The binder covers a mixed surface on the target, a PAAR domain-containing protein from Enterobacteriaceae. One part is a largely helical patch with exposed hydrophobic side chains. The other is a run of strands and loops where nonpolar residues lie among charges and accessible backbone groups.

Target sequence: MKQYTNEFTAQIQASFNEPTFTPEQIASMAESARAIIAEQRETNRLHPVIGIYRFATVGSLTRRGGIVHETNHEAKMQAENGEMMSIALKGDEVVYPDGTTARIATSTGKSKTCKGRGIALVGSKLDNGDEIISTPQSGVMCPVRRGIPFPEDFLADEATA

Starting 70-residue minibinder: MFLDLPAGHELYQLPNGSMVLWRNDKEEDDYIQVYFWRPGDPPPEDESVFGDATPEQIRAIRAIFEAAAR

Predicted structure:
Amino acid sequence: MKQYTNEFTAQIQASFNEPTFTPEQIASMAESARAIIAEQRETNRLHPVIGIYRFATVGSLTRRGGIVHETNHEAKMQAENGEMMSIALKGDEVVYPDGTTARIATSTGKSKTCKGRGIALVGSKLDNGDEIISTPQSGVMCPVRRGIPFPEDFLADEATA
Amino acid sequence: MFLDLPAGHELYQLPNGSMVLWRNDKEEDDYIQVYFWRPGDPPPEDESVFGDATPEQIRAIRAIFEAAAR
Repeated sequence: MKQYTNEFTAQIQASFNEPTFTPEQIASMAESARAIIAEQRETNRLHPVIGIYRFATVGSLTRRGGIVHETNHEAKMQAENGEMMSIALKGDEVVYPDGTTARIATSTGKSKTCKGRGIALVGSKLDNGDEIISTPQSGVMCPVRRGIPFPEDFLADEATA
Repeated sequence: MFLDLPAGHELYQLPNGSMVLWRNDKEEDDYIQVYFWRPGDPPPEDESVFGDATPEQIRAIRAIFEAAAR
């Protein structure tokens, strides 16, 4: 299964930050849609997207060769290819080739949750010091906007909270 | 295009043209819901995908979808 990192390519940057609609397209929209686009153009100008964190799922890989294991929770999403994938959450298990395990320790925090548990990301740490480095889905992500800090608990080490 | 919409929705277009809508509605449903639409697909007819959005917000989001899908 193909794996995706948090690489912020020029194509992603352009897609997120450059104007999408022509003046003709905007003029043909309802006034409420034009207002949303105008507000978000200002947001993108002041606080452009400068990075991403992709959602981790079952099948996400870690730096030390672990794999996010099948979950027992209901958090699912449709991947871009139409397959249903289980979203990884804080506390979910990673299994290594030798049969040992670790737990996902950092997440989106309380700002984005399923069943009260933060969503695991590419970049999430495990309780054994390992890190999720890639995920088998490309389309679902959190943006990093310049000048807008994440909440204090975003990807935060539990030892500090 | 990356839009932070009301009620915690995120709407954006990937480089391949696919539209992504995902939301986290902490007050009614503690789940992450994710929807993908390929280029040319109409926006969803089931308005529940927009969560707590008002009819005005839904109309605006649909117009944005239609423009992005072209």

All structures and binding outcomes here are computer predictions of the interface, and none is measured. Each design is compared with the template, the best design up to that point. Swaps always refer to the binder.

## Design 1: L3P and D30E

Binder L3, in strand 1, rests against target Q40. Binder D30, in strand 4, hydrogen-bonds to the target's T113–G116 loop. Think of this pair as a large predicted downgrade to binding, and the template stands.

P3 meets target E39 instead, E30 only grazes the loop, and binder M1 and F2 lose contacts. Proline may distort the first strand, although the two swaps are not separated.

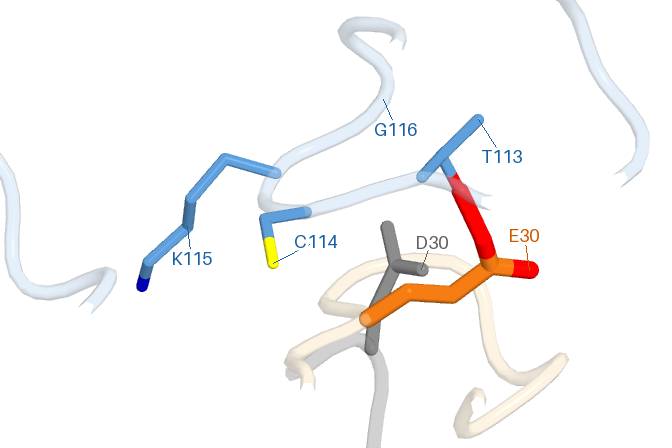
D30E beside target T113–G116, with the old side chain gray, the new one orange and target residues blue. Each close-up shows one of several predicted models, with close polar atoms joined by dashes; a bond that most other predictions lack is treated as absent in the text.

## Design 2: Q13T and S18R

The backbone of Q13, in strand 2, bonds to target S15, and S18, in strand 3, bonds to target E80. With these swaps, predicted binding suffers, so neither is kept.

T13 preserves its bond. R18 reaches the backbone of E80 without forming a salt bridge, and binder D4 loses its bridge to target R145. Arginine may be too long for this site.

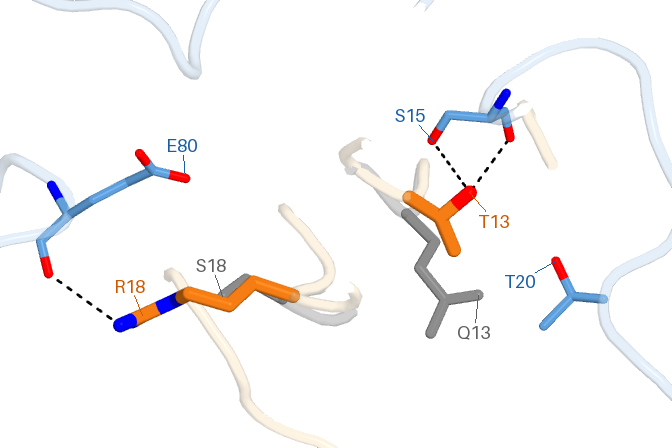
Q13T and S18R with target S15, T20 and E80.

## Design 3: D30H and P43A

D30 bonds to the target's T113–G116 loop, while loop residue P43 has no lasting partner. For this variant, predicted affinity rises, and it becomes the template.

H30 gives up the hydrogen bonds and simply leans on target K115. Binder L3, Q13 and A67 gain contacts with target I37, T20 and Q25, respectively. The benefit may therefore be indirect, and it cannot be assigned to either swap.

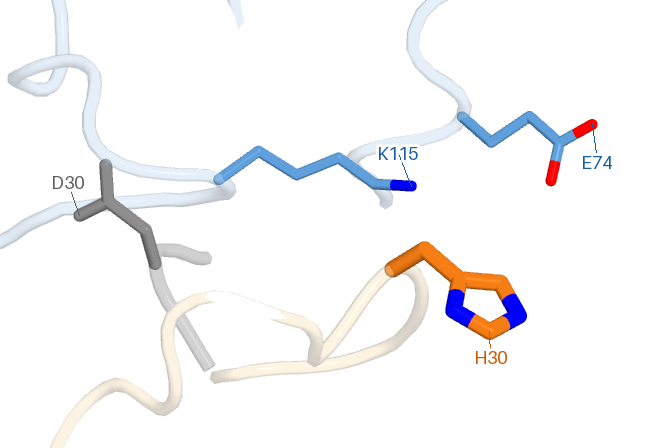
D30H near target E74 and K115, with the old binder laid onto the new pose.

## Design 4: M1K and E27W

The N-terminal M1 pairs its backbone with target S15 and F16 and lies against T20 and F21. Loop residue E27 makes no consistent contact. With these swaps engineered in, the target is predicted to find the binder a far looser partner, and both are dropped.

The variant cannot be placed reliably, so its contacts are unknown. A charge beside the target's F21 ring is one possible cause.

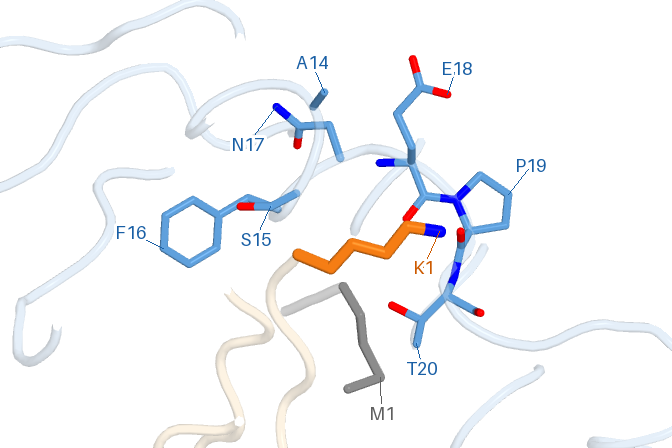
M1K near target A14–T20, with the variant laid onto the template's pose.

## Design 5: R38P

Loop residue R38 hydrogen-bonds to the backbone of target E80. The swap compromises predicted affinity and is set aside.

P38 does not engage the target, and binder L3, Q13 and A67 also lose contacts. Proline cannot donate a hydrogen bond and may reshape the loop.

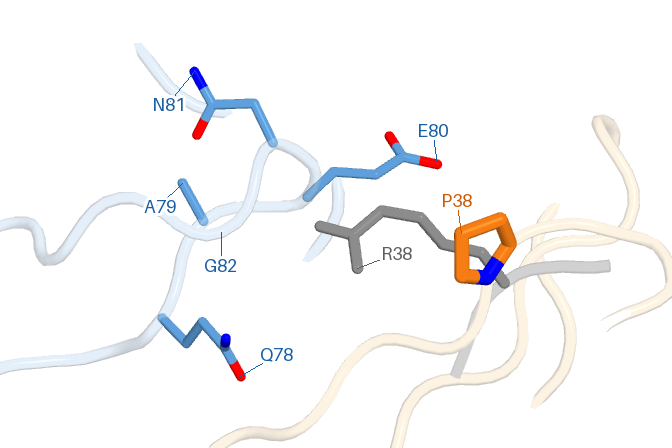
R38P beside target Q78–G82.

## Design 6: L3I and F36Y

L3 touches target I37 and Q40, and F36, in strand 4, touches target E80 and V140. The pair is expected to leave affinity about intact, and the template stays.

I3 trades target I37 for I36, and Y36 bonds to the backbone of target Q78 and E80. Losses elsewhere, including the salt bridge from binder E10 to target K112, may offset these bonds.

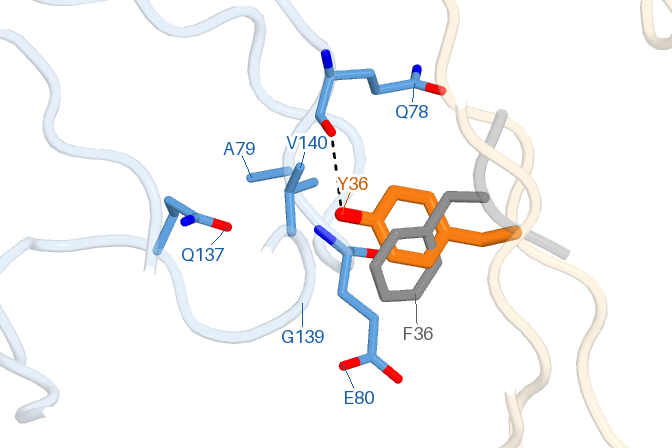
F36Y among target Q78–E80, G139 and V140.

## Design 7: V20Q

V20, in strand 3, scarcely reaches target G139. Think of V20Q as a predicted upgrade to binding, which the template now carries.

Q20 hydrogen-bonds to the backbone of target Q78 and V140. The pose shifts, giving binder L14 and N16 new contacts with target E80. A longer, neutral side chain plausibly suits this exposed backbone, though the repositioning may matter as much.

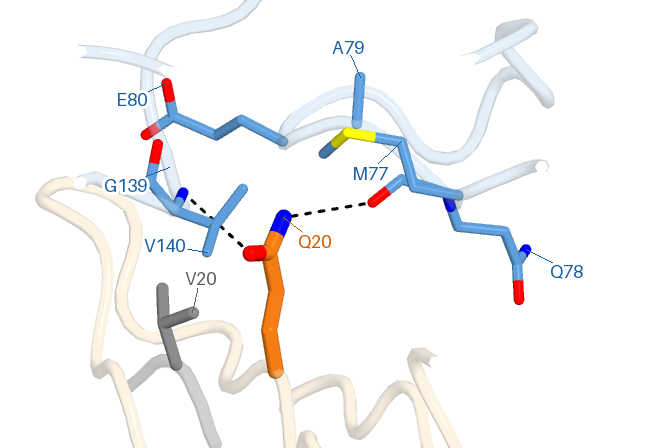
V20Q with target M77–E80, G139 and V140.

## Design 8: Q33M

Q33, in strand 4, lies against target M77 and Q78 and bonds to the latter's backbone. On the matter of Q33M, modelled binding is essentially unaffected, and Q33 is retained.

M33 keeps both neighbours without the hydrogen bond, which suggests that this bond adds little.

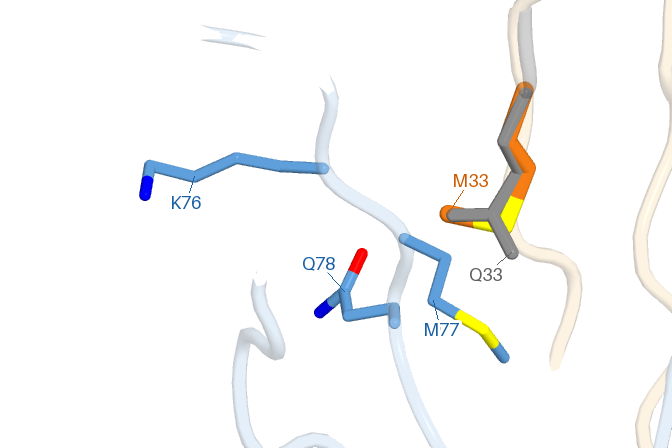
Q33M beside target K76–Q78.

## Design 9: Y12F and L14N

In strand 2, Y12 touches target V140 and bonds to the M141 backbone, while L14 contacts target E80 and G139. For this variant, computed affinity rises, and both swaps enter the template.

F12 sits against V140 and M141, and N14 stays beside E80. Binder L3 and L5 gain contacts with target I37 and I36, although Q20 loses its hydrogen bonds. Phenylalanine may suit the nonpolar patch and asparagine the acidic edge, but neither is tested alone.

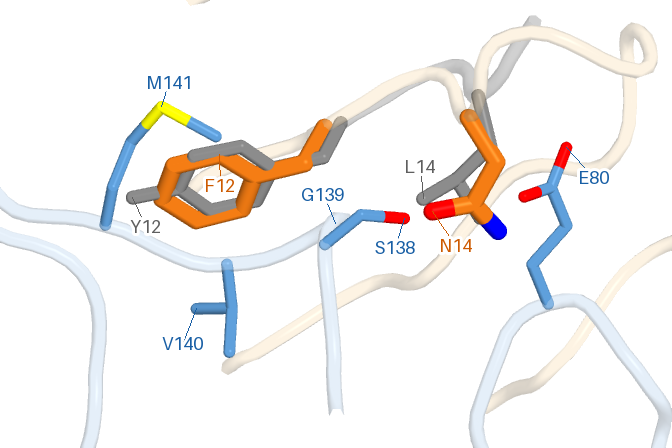
Y12F and L14N with target E80 and S138–M141.

## Design 10: M1L

M1 shares a backbone hydrogen bond with target S15 and nestles against T20 and F21. With M1L in place, the target is expected to find the binder a much looser partner, so methionine stays.

L1 keeps only T20, and binder L3 and L5 lose target I37 and I36. Methionine's unbranched, nonpolar chain probably seats the N-terminus in a way that branched leucine, or charged lysine, cannot.

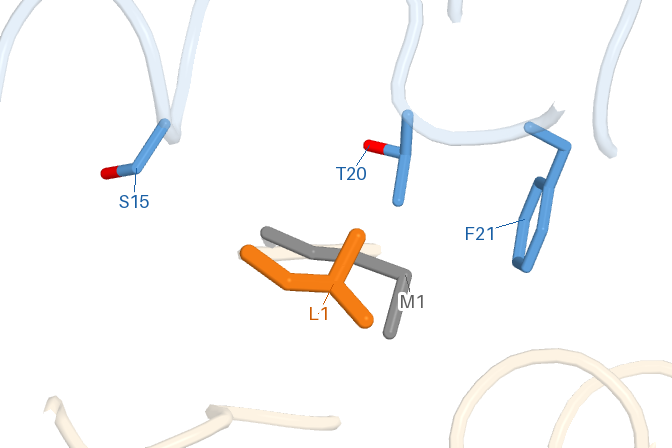
M1L with target S15, T20 and F21.

## Design 11: F2H

F2, in strand 1, lies against target F16. The swap spares predicted affinity but is not adopted.

H2 holds the same contact, so a smaller, more polar ring appears sufficient.

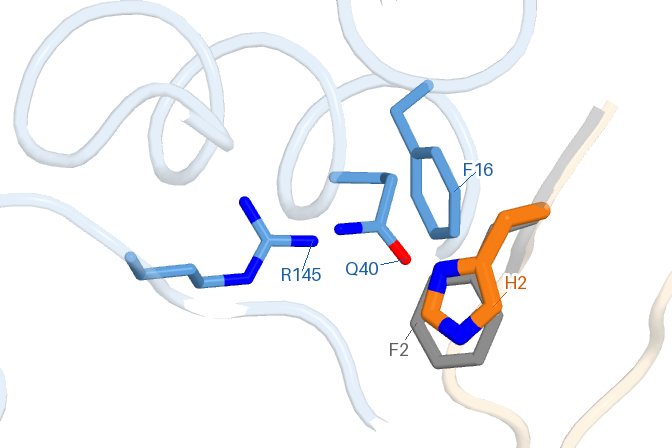
F2H with target F16, Q40 and R145.

## Design 12: N14Y and W22Q

N14 touches target E80, while W22, in strand 3, spans target F55, M77, I87 and V140. The pair is expected to lower affinity sharply and is discarded.

Y14 adds contacts with target A79 and G139, but Q22 merely brushes V140. Uncovering the hydrophobic patch is the likely cost, though a contribution from Y14 cannot be excluded.

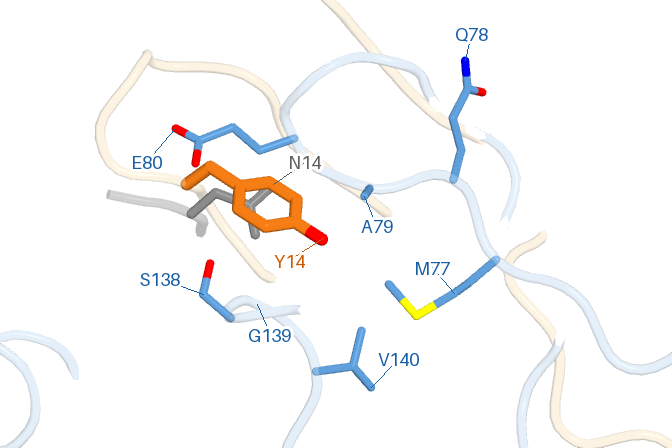
N14Y with target M77–E80 and S138–V140.

## Design 13: F2E and Q20R

F2 contacts target F16, and Q20 now only skims target M77, Q78, G139 and V140. Think of these swaps as a severe predicted downgrade, leaving the template as it is.

R20 forms a salt bridge with target E80 and bonds to the Q78 backbone. However, E2 leaves the interface, and binder F12 loses target V140 and M141. The lost aromatic contacts may outweigh the polar gains.

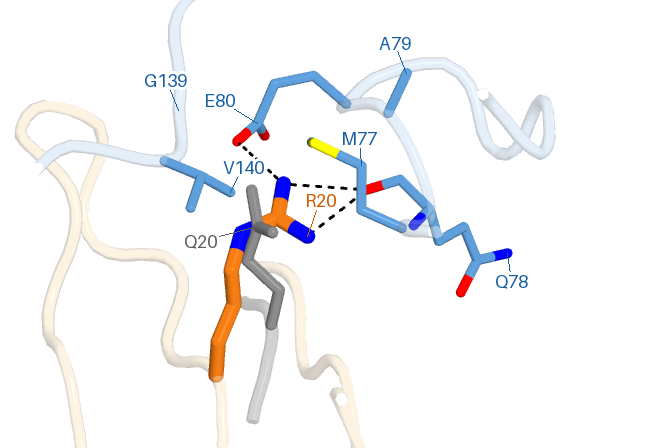
Q20R with target M77–E80, G139 and V140.

## Design 14: F2V and Q20W

F2 again starts against target F16, with Q20 lightly touching the region around target Q78 and V140. With this pair, predicted binding suffers, and neither swap is kept.

V2 retains F16, and W20 meets target M77, E80, G139 and V140. Yet binder M1 loses target F21, and D4 loses its bond to target Q40. A disturbed N-terminus may be responsible, but the contacts give no clear explanation.

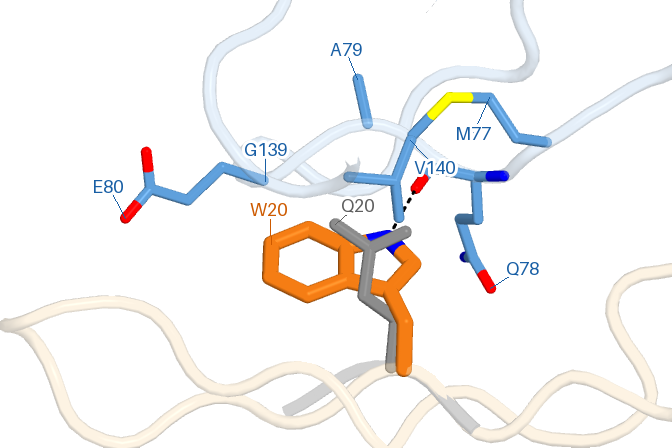
Q20W with target M77–E80, G139 and V140.

## Design 15: P15S and H30D

Loop residue P15 rests on target E80, and H30 now only grazes target T113. For this variant, predicted affinity stays about level, and the template holds.

S15 hydrogen-bonds to E80, and D30 to the backbone of target K115. These bonds may do little more than replace bonds to water.

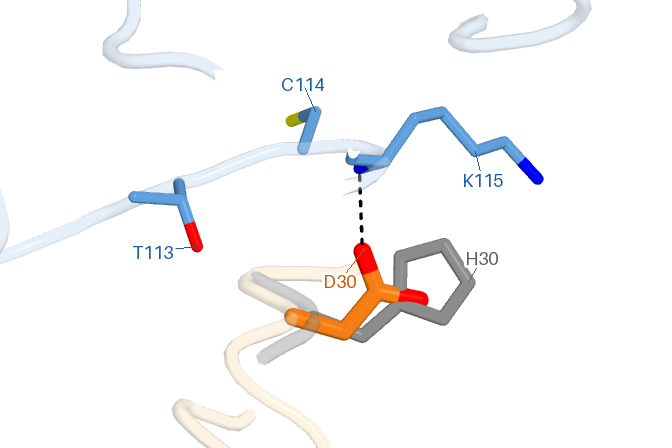
H30D beside target T113–K115.

## Design 16: H30N

H30 has only its faint contact with target T113. If H30N is engineered in, the target is predicted to find the binder a largely unchanged partner, and histidine remains.

N30 bonds to the backbone of target K115, and binder D29 pairs with target G116. Extra bonds to this loop again seem to bring little.

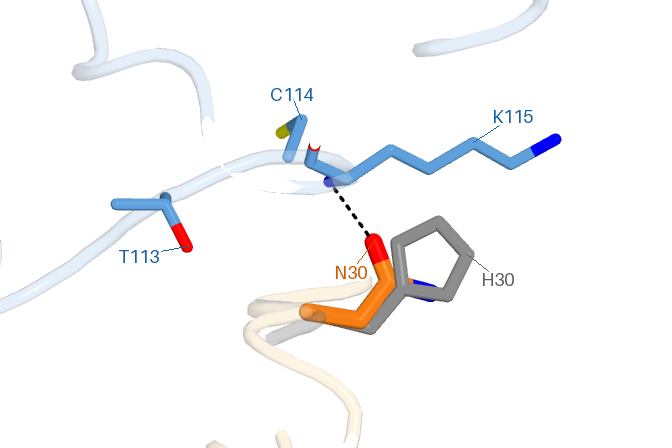
H30N beside target T113–K115.

## The resulting binder

The best overall is design 9, which carries Y12F, L14N, V20Q, D30H and P43A. Its predicted binding is far better than that of the starting design, and its interface is modelled with confidence.

Final sequence: MFLDLPAGHELFQNPNGSMQLWRNDKEEDHYIQVYFWRPGDPAPEDESVFGDATPEQIRAIRAIFEAAAR

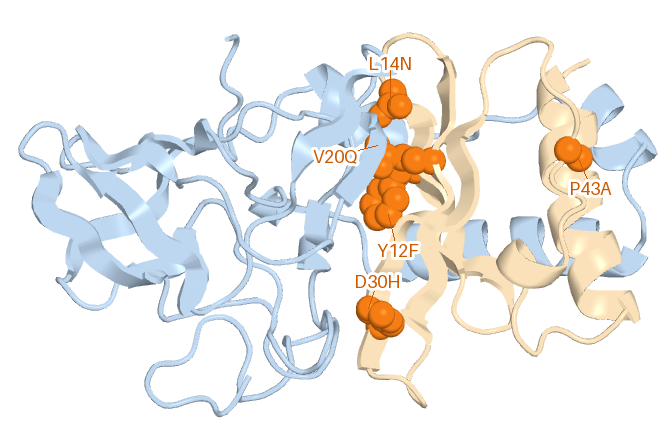
The final complex, with the target pale blue, the binder pale orange and side chains that differ from the start as orange spheres.

## What the target wants

The predictions favor hydrophobic coverage of both parts of the site. On the helical side, they favor methionine at binder position 1 against target T20 and F21, and a ring at position 2 against target F16. Binder L3, L5, P6 and I64 cover target I36 and I37. On the other side, they favor F12 over target V140 and M141 and W22 over the patch around target F55, although that evidence comes from paired swaps.

Near target Q78–E80, the favored combination has neutral amides at binder positions 14 and 20. Positions 30 and 33 tolerate some variation, and added hydrogen bonds alone do not reliably raise predicted affinity.

The predictions argue against replacing M1 or placing proline at 38. Less directly, they also disfavor proline at 3, glutamate at 2, bulky residues at 18 or 20, and a smaller polar residue in place of W22.